# Substitutions in an antibody Fv modelled against argininosuccinate lyase

The target was argininosuccinate lyase from Jonesia, possibly a single domain of it: MASTRMTHTRHHAPRKVSVWGGRFRDADAFMTYLDITSREGKPMSSDFLTDVRLGDYNLDAAEAVHGDINAGLIRLSHARSFANAVRAQLPENGKINALYAIYDLDASDVRVVEQSRMQLLGVFDYEVG

The starting antibody Fv: VH: QVQLVESGGGVVQPGRSLRLSCAASGFTFKDYWMHWVRQTPDRGLEWVAIIGLSNSVKFYADSVKGRFTISRDNYKNTLYLQMNSLRAEDTAVYFCARQEKDEDSGSPLDYWGQGTLVTVSS VL: DIQMTQSPSTLSASVGDRVTITCRASQSISDRLAWYQQKPGKAPKLLIYKASTLQTGVPSRFSGSGSGTEFTLTISGLQPDDFVTYYCLQGDNPRTFGQGTKVEIK

The predicted pose of the binder on its target:
């Protein structure tokens, strides 16, 4: 199925960014978790969407970080306006090494399975720039 | 046989944009993670970006973050690099490369294109 | 980010010599290291992956060793075509290369 995920419905929220945190052995493991793939005759999905019951979202409005979280926050496209708010929600050192941010999305009501590899850190206001 | 062919390089002024393409053949393009790597005589090889099996996950070198966008079209078997706000230090030969998908291989870049030259000069 | 320090920058040798090139990682990368050969005007060619595994079609005079932070490429019995540049690449994100070693005929 060709991606038309530029159209978002239930959770669209201009100037909100939803940020998840988790822990993965390396960046390749995190990329595998996030990749949306079509498996022979099956709907496109990812392990992330299996854990986080979000439905379709704008893939071009998503950014991932793996490794040193404090350094990685600076590398997010709009992070200057929300990085400190995310940093305040980070658990104690060493608990997470991965972030996934989805812009223009409010995931506060999204159900997450109990054994999810990623947990919502929060929904934050951001400024474009 | 695996083949990667870059195109779209050229001479541009600082602050301008350029789009590179990488045409893939001889393998199932949609099953492989893809990279851009650039090279200059004085700085050697520098990794630029990686993209997952779709446009869902992308990572960038700090030097290009916010200016470059990697993307792919799995129907056309083509990888792209959109380069905005180009600077003199972006002058390089740009290669696309395939990542070996066997996790036990250490994930090397096993096949590379011939490269395309980007020159950013006033 | 993981810094790769490759040495020497330039190496002078004769045909038939045995040479070694070293890469050191700023933190452990286990065995996720690859070695590449690059001839002038050409793309890099994969020689060794996973620190010590020879890529198909690469002559057996090339070998690799090491794990963790210290890695070595050895060329036993240099041939005329081997007087080119070599790079290491670590496989963690972000990928980083060594600075390169140019092997020159002396």
């Amino acid at each position: 199925m060709a991606s038309t995920r530029m159209t978002h419905t239930r959770h669209h929220a201009p100037r909100k960014v939803s940020v998840w945190g988790g822990r993965f052995r390396d960046a390749d493991a995190f990329m595998t978790y996030l990749d949306i793939t079509s498996r022979e005759g099956k709907p496109m999905s990812s392990d992330f969407l299996t854990d986080v019951r979000l439905g379709d979202y704008n893939l071009d409005a998503a950014e991932a970080v793996h490794g040193d979280i404090n350094a990685g926050l600076i590398r997010l496209s709009h992070a200057r306006s929300f990085a400190n708010a995310v940093r305040a929600q980070l658990p104690e050192n060493g608990k997470i090494n991965a972030l996934y941010a989805i812009y223009d999305l409010d995931a506060s009501d999204v159900r997450v399975v109990e054994q999810s590899r990623m947990q919502l850190l929060g929904v934050f206001d951001y400024e474009v720039g | 046989q695996v083949q990667l062919v870059e195109s779209g390089g050229g001479v541009v002024q600082p602050g301008r944009s350029l789009r590179l393409s990488c045409a893939a053949s001889g393998f199932t393009f949609k099953d492989y993670w893809m990279h851009w790597v650039r090279q200059t005589p004085d700085r050697g090889l520098e990794w630029v970006a990686i993209i997952g099996l779709s446009n869902s996950v992308k990572f960038y070198a700090d030097s290009v973050k916010g200016r470059f966008t990697i993307s792919r079209d799995n129907y056309k078997n083509t990888l792209y690099l959109q380069m905005n706000s180009l600077r003199a230090e972006d002058t390089a030969v740009y290669f696309c490369a395939r990542q070996e998908k066997d996790e036990d291989s250490g994930s090397p870049l096993d096949y590379w294109g011939q490269g395309t030259l980007v020159t950013v000069s006033s | 980010d993981i810094q790769m320090t490759q040495s020497p920058s330039t190496l002078s040798a004769s045909v038939g010599d045995r040479v070694t090139i070293t890469c050191r990682a700023s933190q452990s990368i286990s065995d996720r290291l690859a070695w590449y050969q690059q001839k002038p005007g050409k793309a890099p060619k994969l020689l060794i992956y996973k620190a010590s595994t020879l890529q198909t079609g690469v002559p057996s005079r090339f070998s690799g060793s090491g794990s963790g932070t210290e890695f070595t490429l050895t060329i036993s019995g240099l041939q005329p075509d081997d007087f080119v540049t070599y790079y290491c690449l670590q496989g963690d994100n972000p990928r980083t290369f060594g600075q390169g070693t140019k092997v020159e005929i002396k």

The site centred on the target's helical stretch from Ala27 to Leu34 and its flanking loops, with a strand carrying Ala64 to His66 alongside. In the starting model, heavy chain (HC) Trp33, Ile50, Val57 and Phe59 surrounded target Met31, while light chain (LC) Arg95 formed a salt bridge with target Asp28.

All structures and binding outcomes here were computed rather than measured. Numbering is sequential along each chain. Antibody residues carry HC or LC, and unprefixed residues belong to the target.

## 1. LC N93W

LC N93W, in CDR-L3, was predicted to strengthen binding. Both side chains lay against Ala27, so the contacts did not explain the gain, although an indole may cover a methyl group better than a polar amide does. This variant became the parent sequence.

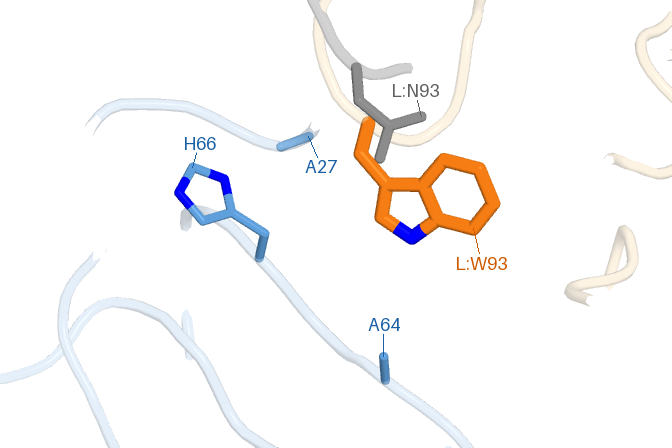
LC N93W near Ala27, Ala64 and His66, with the old side chain gray, the new one orange and target residues blue. Dashes in these pictures mark polar contacts in a single prediction; some don't hold up in repeat predictions, and the text doesn't count them.

## 2. HC G52P + LC W93V

With HC G52P + LC W93V, predicted binding was much stronger. In CDR-H2, HC Gly52 had only grazed Met31 and Asp35, whereas the proline ring rested against both. HC Ser54 and HC Ser56 gained hydrogen bonds to Asp35 as HC Trp33 lost its own, and LC Val93 kept the Ala27 contact. Proline may have braced the loop, but this variant could not apportion the credit. Both substitutions were carried forward.

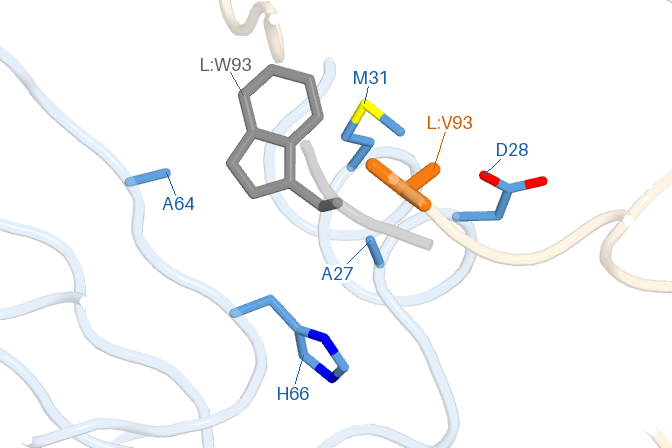
LC W93V with Ala27, Asp28, Met31, Ala64 and His66.

## 3. HC S54K + HC G106D

The HC S54K + HC G106D variant was predicted to bind far more weakly. In the parent sequence, HC Ser54 hydrogen-bonded to Asp35 and the Ile36 backbone, and the backbone of HC Gly106, in CDR-H3, bonded to Asp28. The variant could not be placed reliably on the target, so its contacts were unreadable and either substitution could have been responsible.

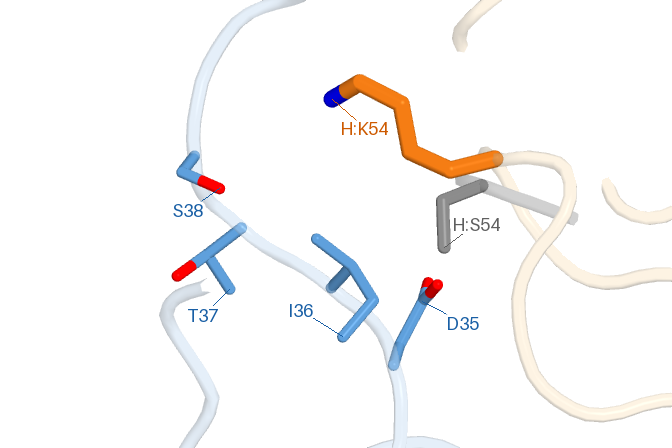
HC S54K beside Asp35, Ile36, Thr37 and Ser38.

## 4. HC W33L + LC V93I

Predicted binding was weaker with HC W33L + LC V93I. HC Trp33, in CDR-H1, had spanned Asp28, Met31 and Thr32, but leucine reached only Met31. LC Ile93 still met Ala27. Reduced coverage of the helix was the likelier cause, though it was not tested alone.

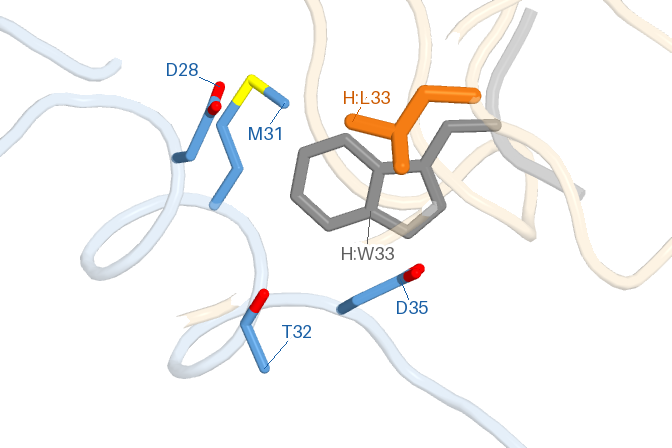
HC W33L with Asp28, Met31, Thr32 and Asp35.

## 5. HC I50A

HC I50A was predicted to weaken binding greatly. The isoleucine, in CDR-H2, had pressed against Met31, and with alanine no dependable model of the complex emerged. Trimming it to a methyl group probably removed part of the hydrophobic wall around the methionine.

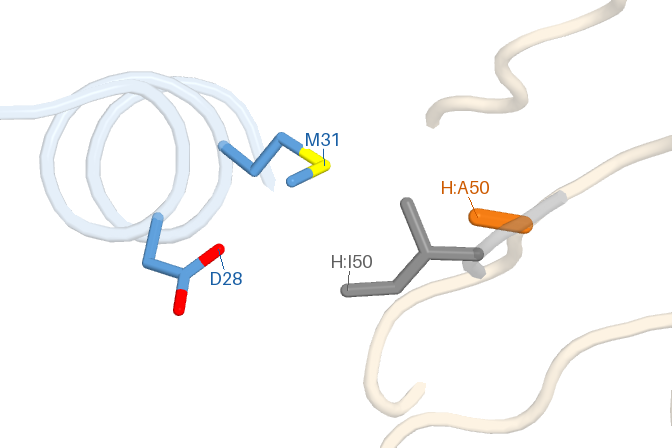
HC I50A near Asp28 and Met31.

## 6. HC I50P + HC S54Q

Combining HC I50P + HC S54Q made predicted binding much weaker. HC Pro50 still touched Met31. HC Gln54 kept the backbone bond to Asp35 and lay against Ile36 and Met44, but lost the serine's side-chain hydrogen bonds. That loss, backbone strain from proline, or both could have accounted for the drop.

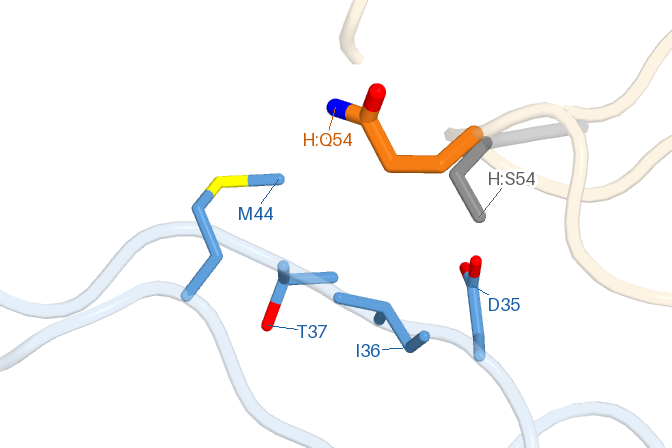
HC S54Q with Asp35, Ile36, Thr37 and Met44.

## 7. HC P52G

The reversion HC P52G was predicted to weaken binding sharply. Close contact with Met31 and Asp35 faded, and HC Ser54 lost its hydrogen bonds to Asp35. This isolated the value of the proline, which appeared both to fill space and to hold CDR-H2 in a shape suited to the aspartate.

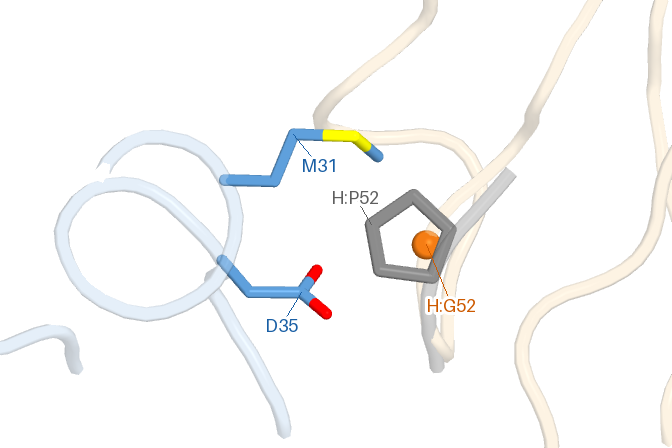
HC P52G next to Met31 and Asp35.

## 8. HC W33V + HC S54T

For HC W33V + HC S54T, predicted binding was far weaker. HC Thr54 preserved the serine's hydrogen bonds, although HC Ser56 lost its hold on Ile36. HC Val33 made no lasting contact where tryptophan had covered Asp28, Met31 and Thr32. As in variant 4, suspicion fell on losing the indole, but the threonine could not be cleared.

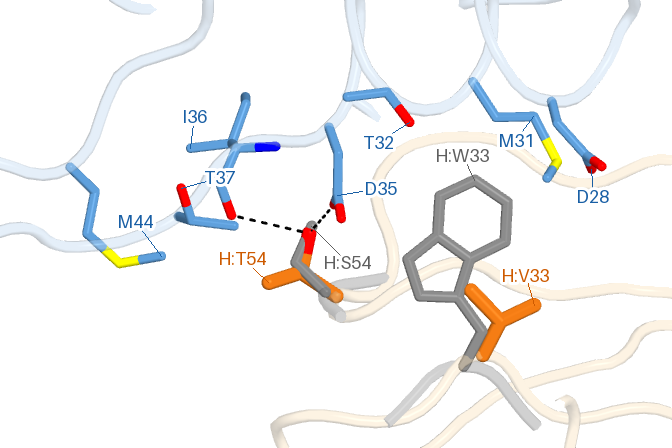
HC S54T and HC W33V with Asp28, Met31, Thr32, Asp35 and Ile36.

## 9. HC S56N

The HC S56N variant was predicted to bind much more weakly. The serine had hydrogen-bonded to Asp35 and the backbones of Leu34 and Ile36. Asparagine kept the Leu34 bond but traded the others for bonds to Tyr57 and Tyr100. The larger amide probably fitted poorly against this turn of the target chain.

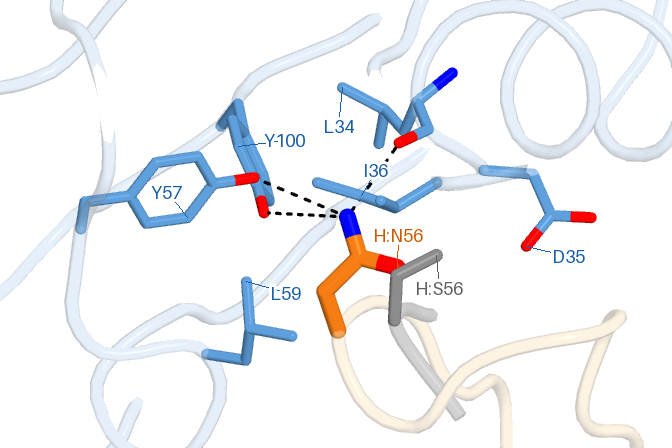
HC S56N among Leu34, Asp35, Ile36, Tyr57, Leu59 and Tyr100.

## 10. HC I50L

Predicted binding became weaker with HC I50L. Leucine still contacted Met31, while HC Phe59 lost touch with Ala27. Since the two side chains are isomers, shape seemed to matter as well as hydrophobic bulk, with the β-branched isoleucine fitting better.

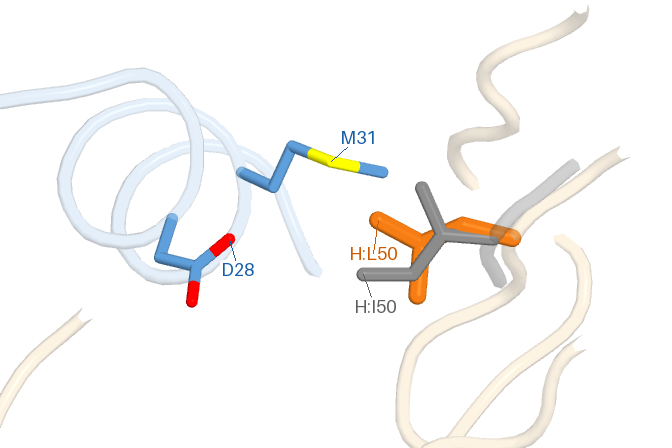
HC I50L near Asp28 and Met31.

## 11. HC S56Y

HC S56Y was predicted to weaken binding substantially. Tyrosine kept the contacts with Ile36 and Leu59 and added Met44, but made none of the serine's hydrogen bonds. Together with the asparagine result, this suggested that a small hydroxyl close to the target backbone was worth more than extra surface.

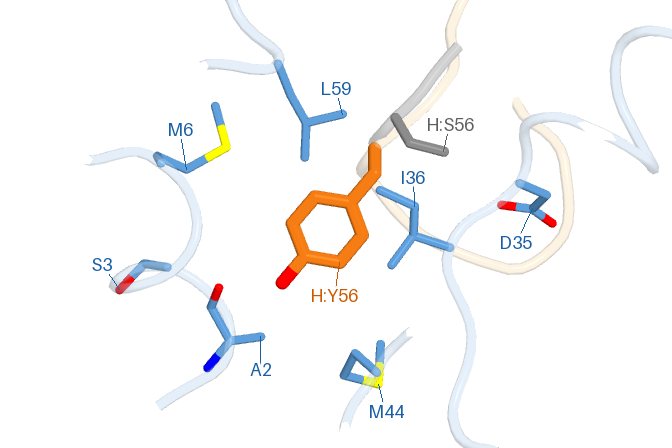
HC S56Y with Asp35, Ile36, Met44 and Leu59.

## 12. LC R95K

LC R95K left predicted binding essentially unchanged. The arginine's salt bridge to Asp28 disappeared, and lysine found no consistent partner. The bridge apparently contributed little, or the retained positive charge sufficed. The parent sequence kept arginine.

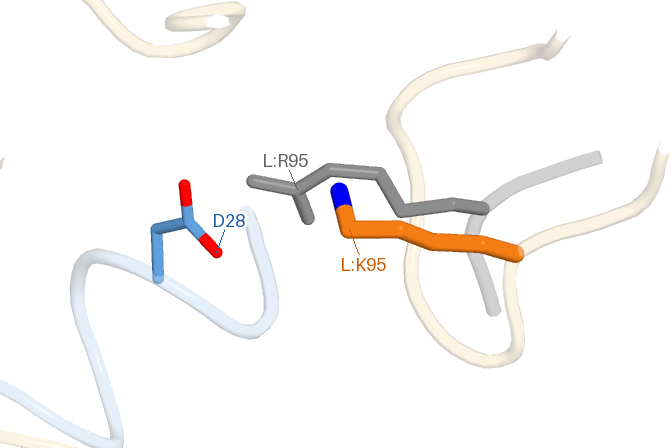
LC R95K near Asp28.

## 13. HC S105T

Predicted binding was about the same with HC S105T. The CDR-H3 serine had hydrogen-bonded to Arg25 and Asp26, whereas threonine made no persistent contact. Such bonds may gain little over bonds to water. The substitution was not retained.

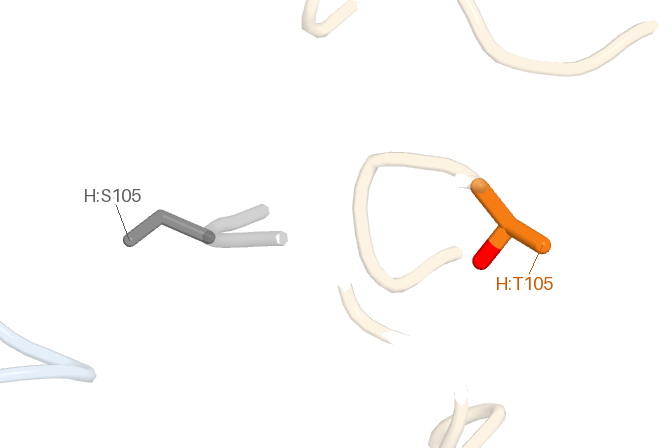
HC S105T, with the old binder superposed on the new pose and no target residue close enough to draw.

## 14. HC L53Q

The HC L53Q variant was predicted to bind more tightly. Glutamine kept the leucine's backbone bond to Asp35 and its contact with Thr37, and also lay against Asp35. An amide plausibly suited these polar neighbours better.

Nearby, HC Ser54 settled against Ile36, and HC Ser56 exchanged its bonds to Asp35 and Ile36 for one from its backbone to Tyr100. Those particular serine bonds were therefore dispensable here. This variant became the parent sequence.

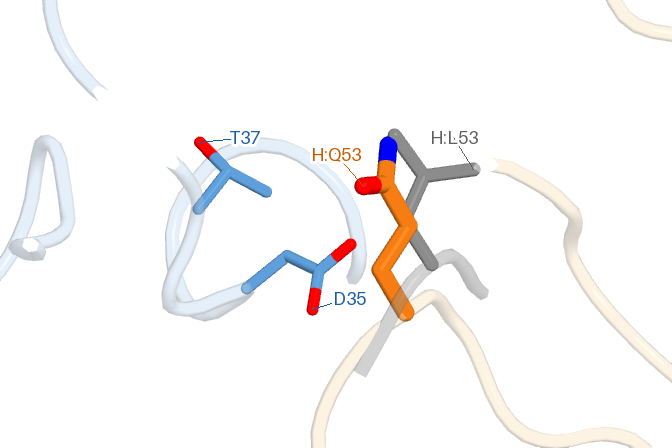
HC L53Q beside Asp35 and Thr37.

## 15. HC G106D

On its own, HC G106D had little effect on predicted binding. The glycine's backbone bond to Asp28 was lost, and aspartate made no stable contact. This pointed to HC S54K as the main liability in variant 3, although the parent sequence had since changed. Glycine was kept.

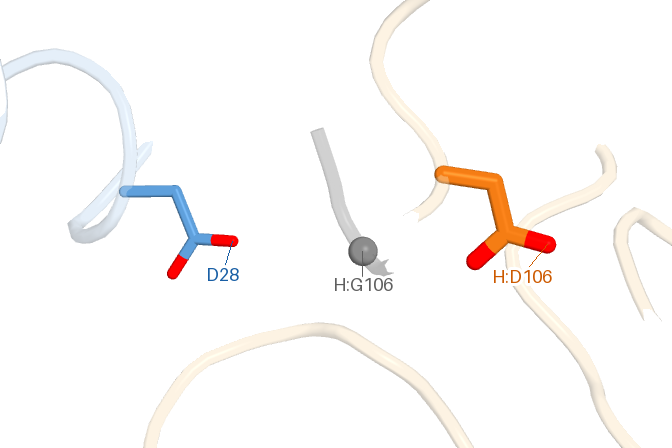
HC G106D near Asp28.

## 16. HC F59W

HC F59W was predicted to weaken binding. Like phenylalanine, tryptophan contacted Met31 and Ala64 to His66, but it exchanged Ala27 for Phe30. HC Gln53 lost its side-chain contact with Asp35, and HC Ser56 returned to its earlier hydrogen bonds. The larger ring may have nudged CDR-H2 out of position, and it was not adopted.

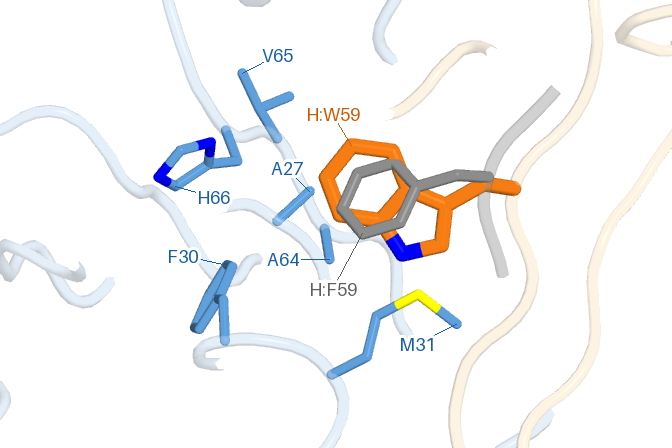
HC F59W with Ala27, Phe30, Met31, Ala64, Val65 and His66.

## The final design and what the target favors

Variant 14 was the best overall, differing from the start by HC G52P + HC L53Q + LC N93V. Its predicted binding was much stronger than that of the starting Fv, and its interface was modelled with confidence.

Final sequence: VH: QVQLVESGGGVVQPGRSLRLSCAASGFTFKDYWMHWVRQTPDRGLEWVAIIPQSNSVKFYADSVKGRFTISRDNYKNTLYLQMNSLRAEDTAVYFCARQEKDEDSGSPLDYWGQGTLVTVSS VL: DIQMTQSPSTLSASVGDRVTITCRASQSISDRLAWYQQKPGKAPKLLIYKASTLQTGVPSRFSGSGSGTEFTLTISGLQPDDFVTYYCLQGDVPRTFGQGTKVEIK

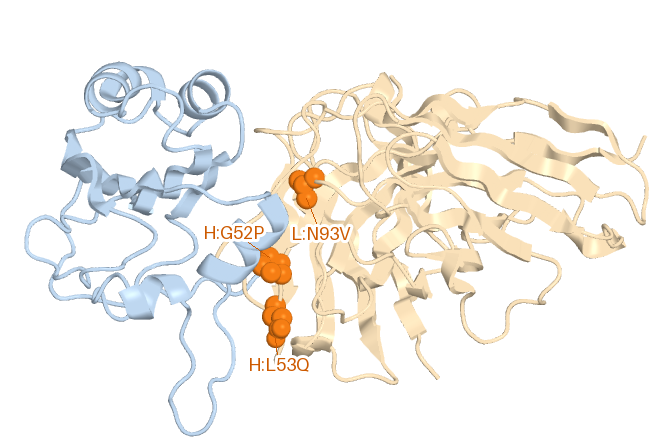
The final complex, with the target pale blue, the binder pale orange and side chains differing from the start as orange spheres.

The predictions favored a closely fitted hydrophobic enclosure for Met31: isoleucine at HC 50, proline at HC 52, phenylalanine at HC 59 and, less directly shown, tryptophan at HC 33. Against Leu34 to Thr37 they favored polar side chains, with glutamine at HC 53 and small serines at HC 54 and HC 56. At LC 93, facing Ala27, a hydrophobic residue appeared preferable, though valine's own contribution was never isolated. Individual polar contacts from HC 105, HC 106 and LC 95 to Arg25, Asp26 and Asp28 mattered little.

The changes to avoid, on these predictions, were shrinking or reshaping the side chains around Met31, restoring glycine at HC 52, and enlarging HC 56, HC 59 or, probably, HC 54.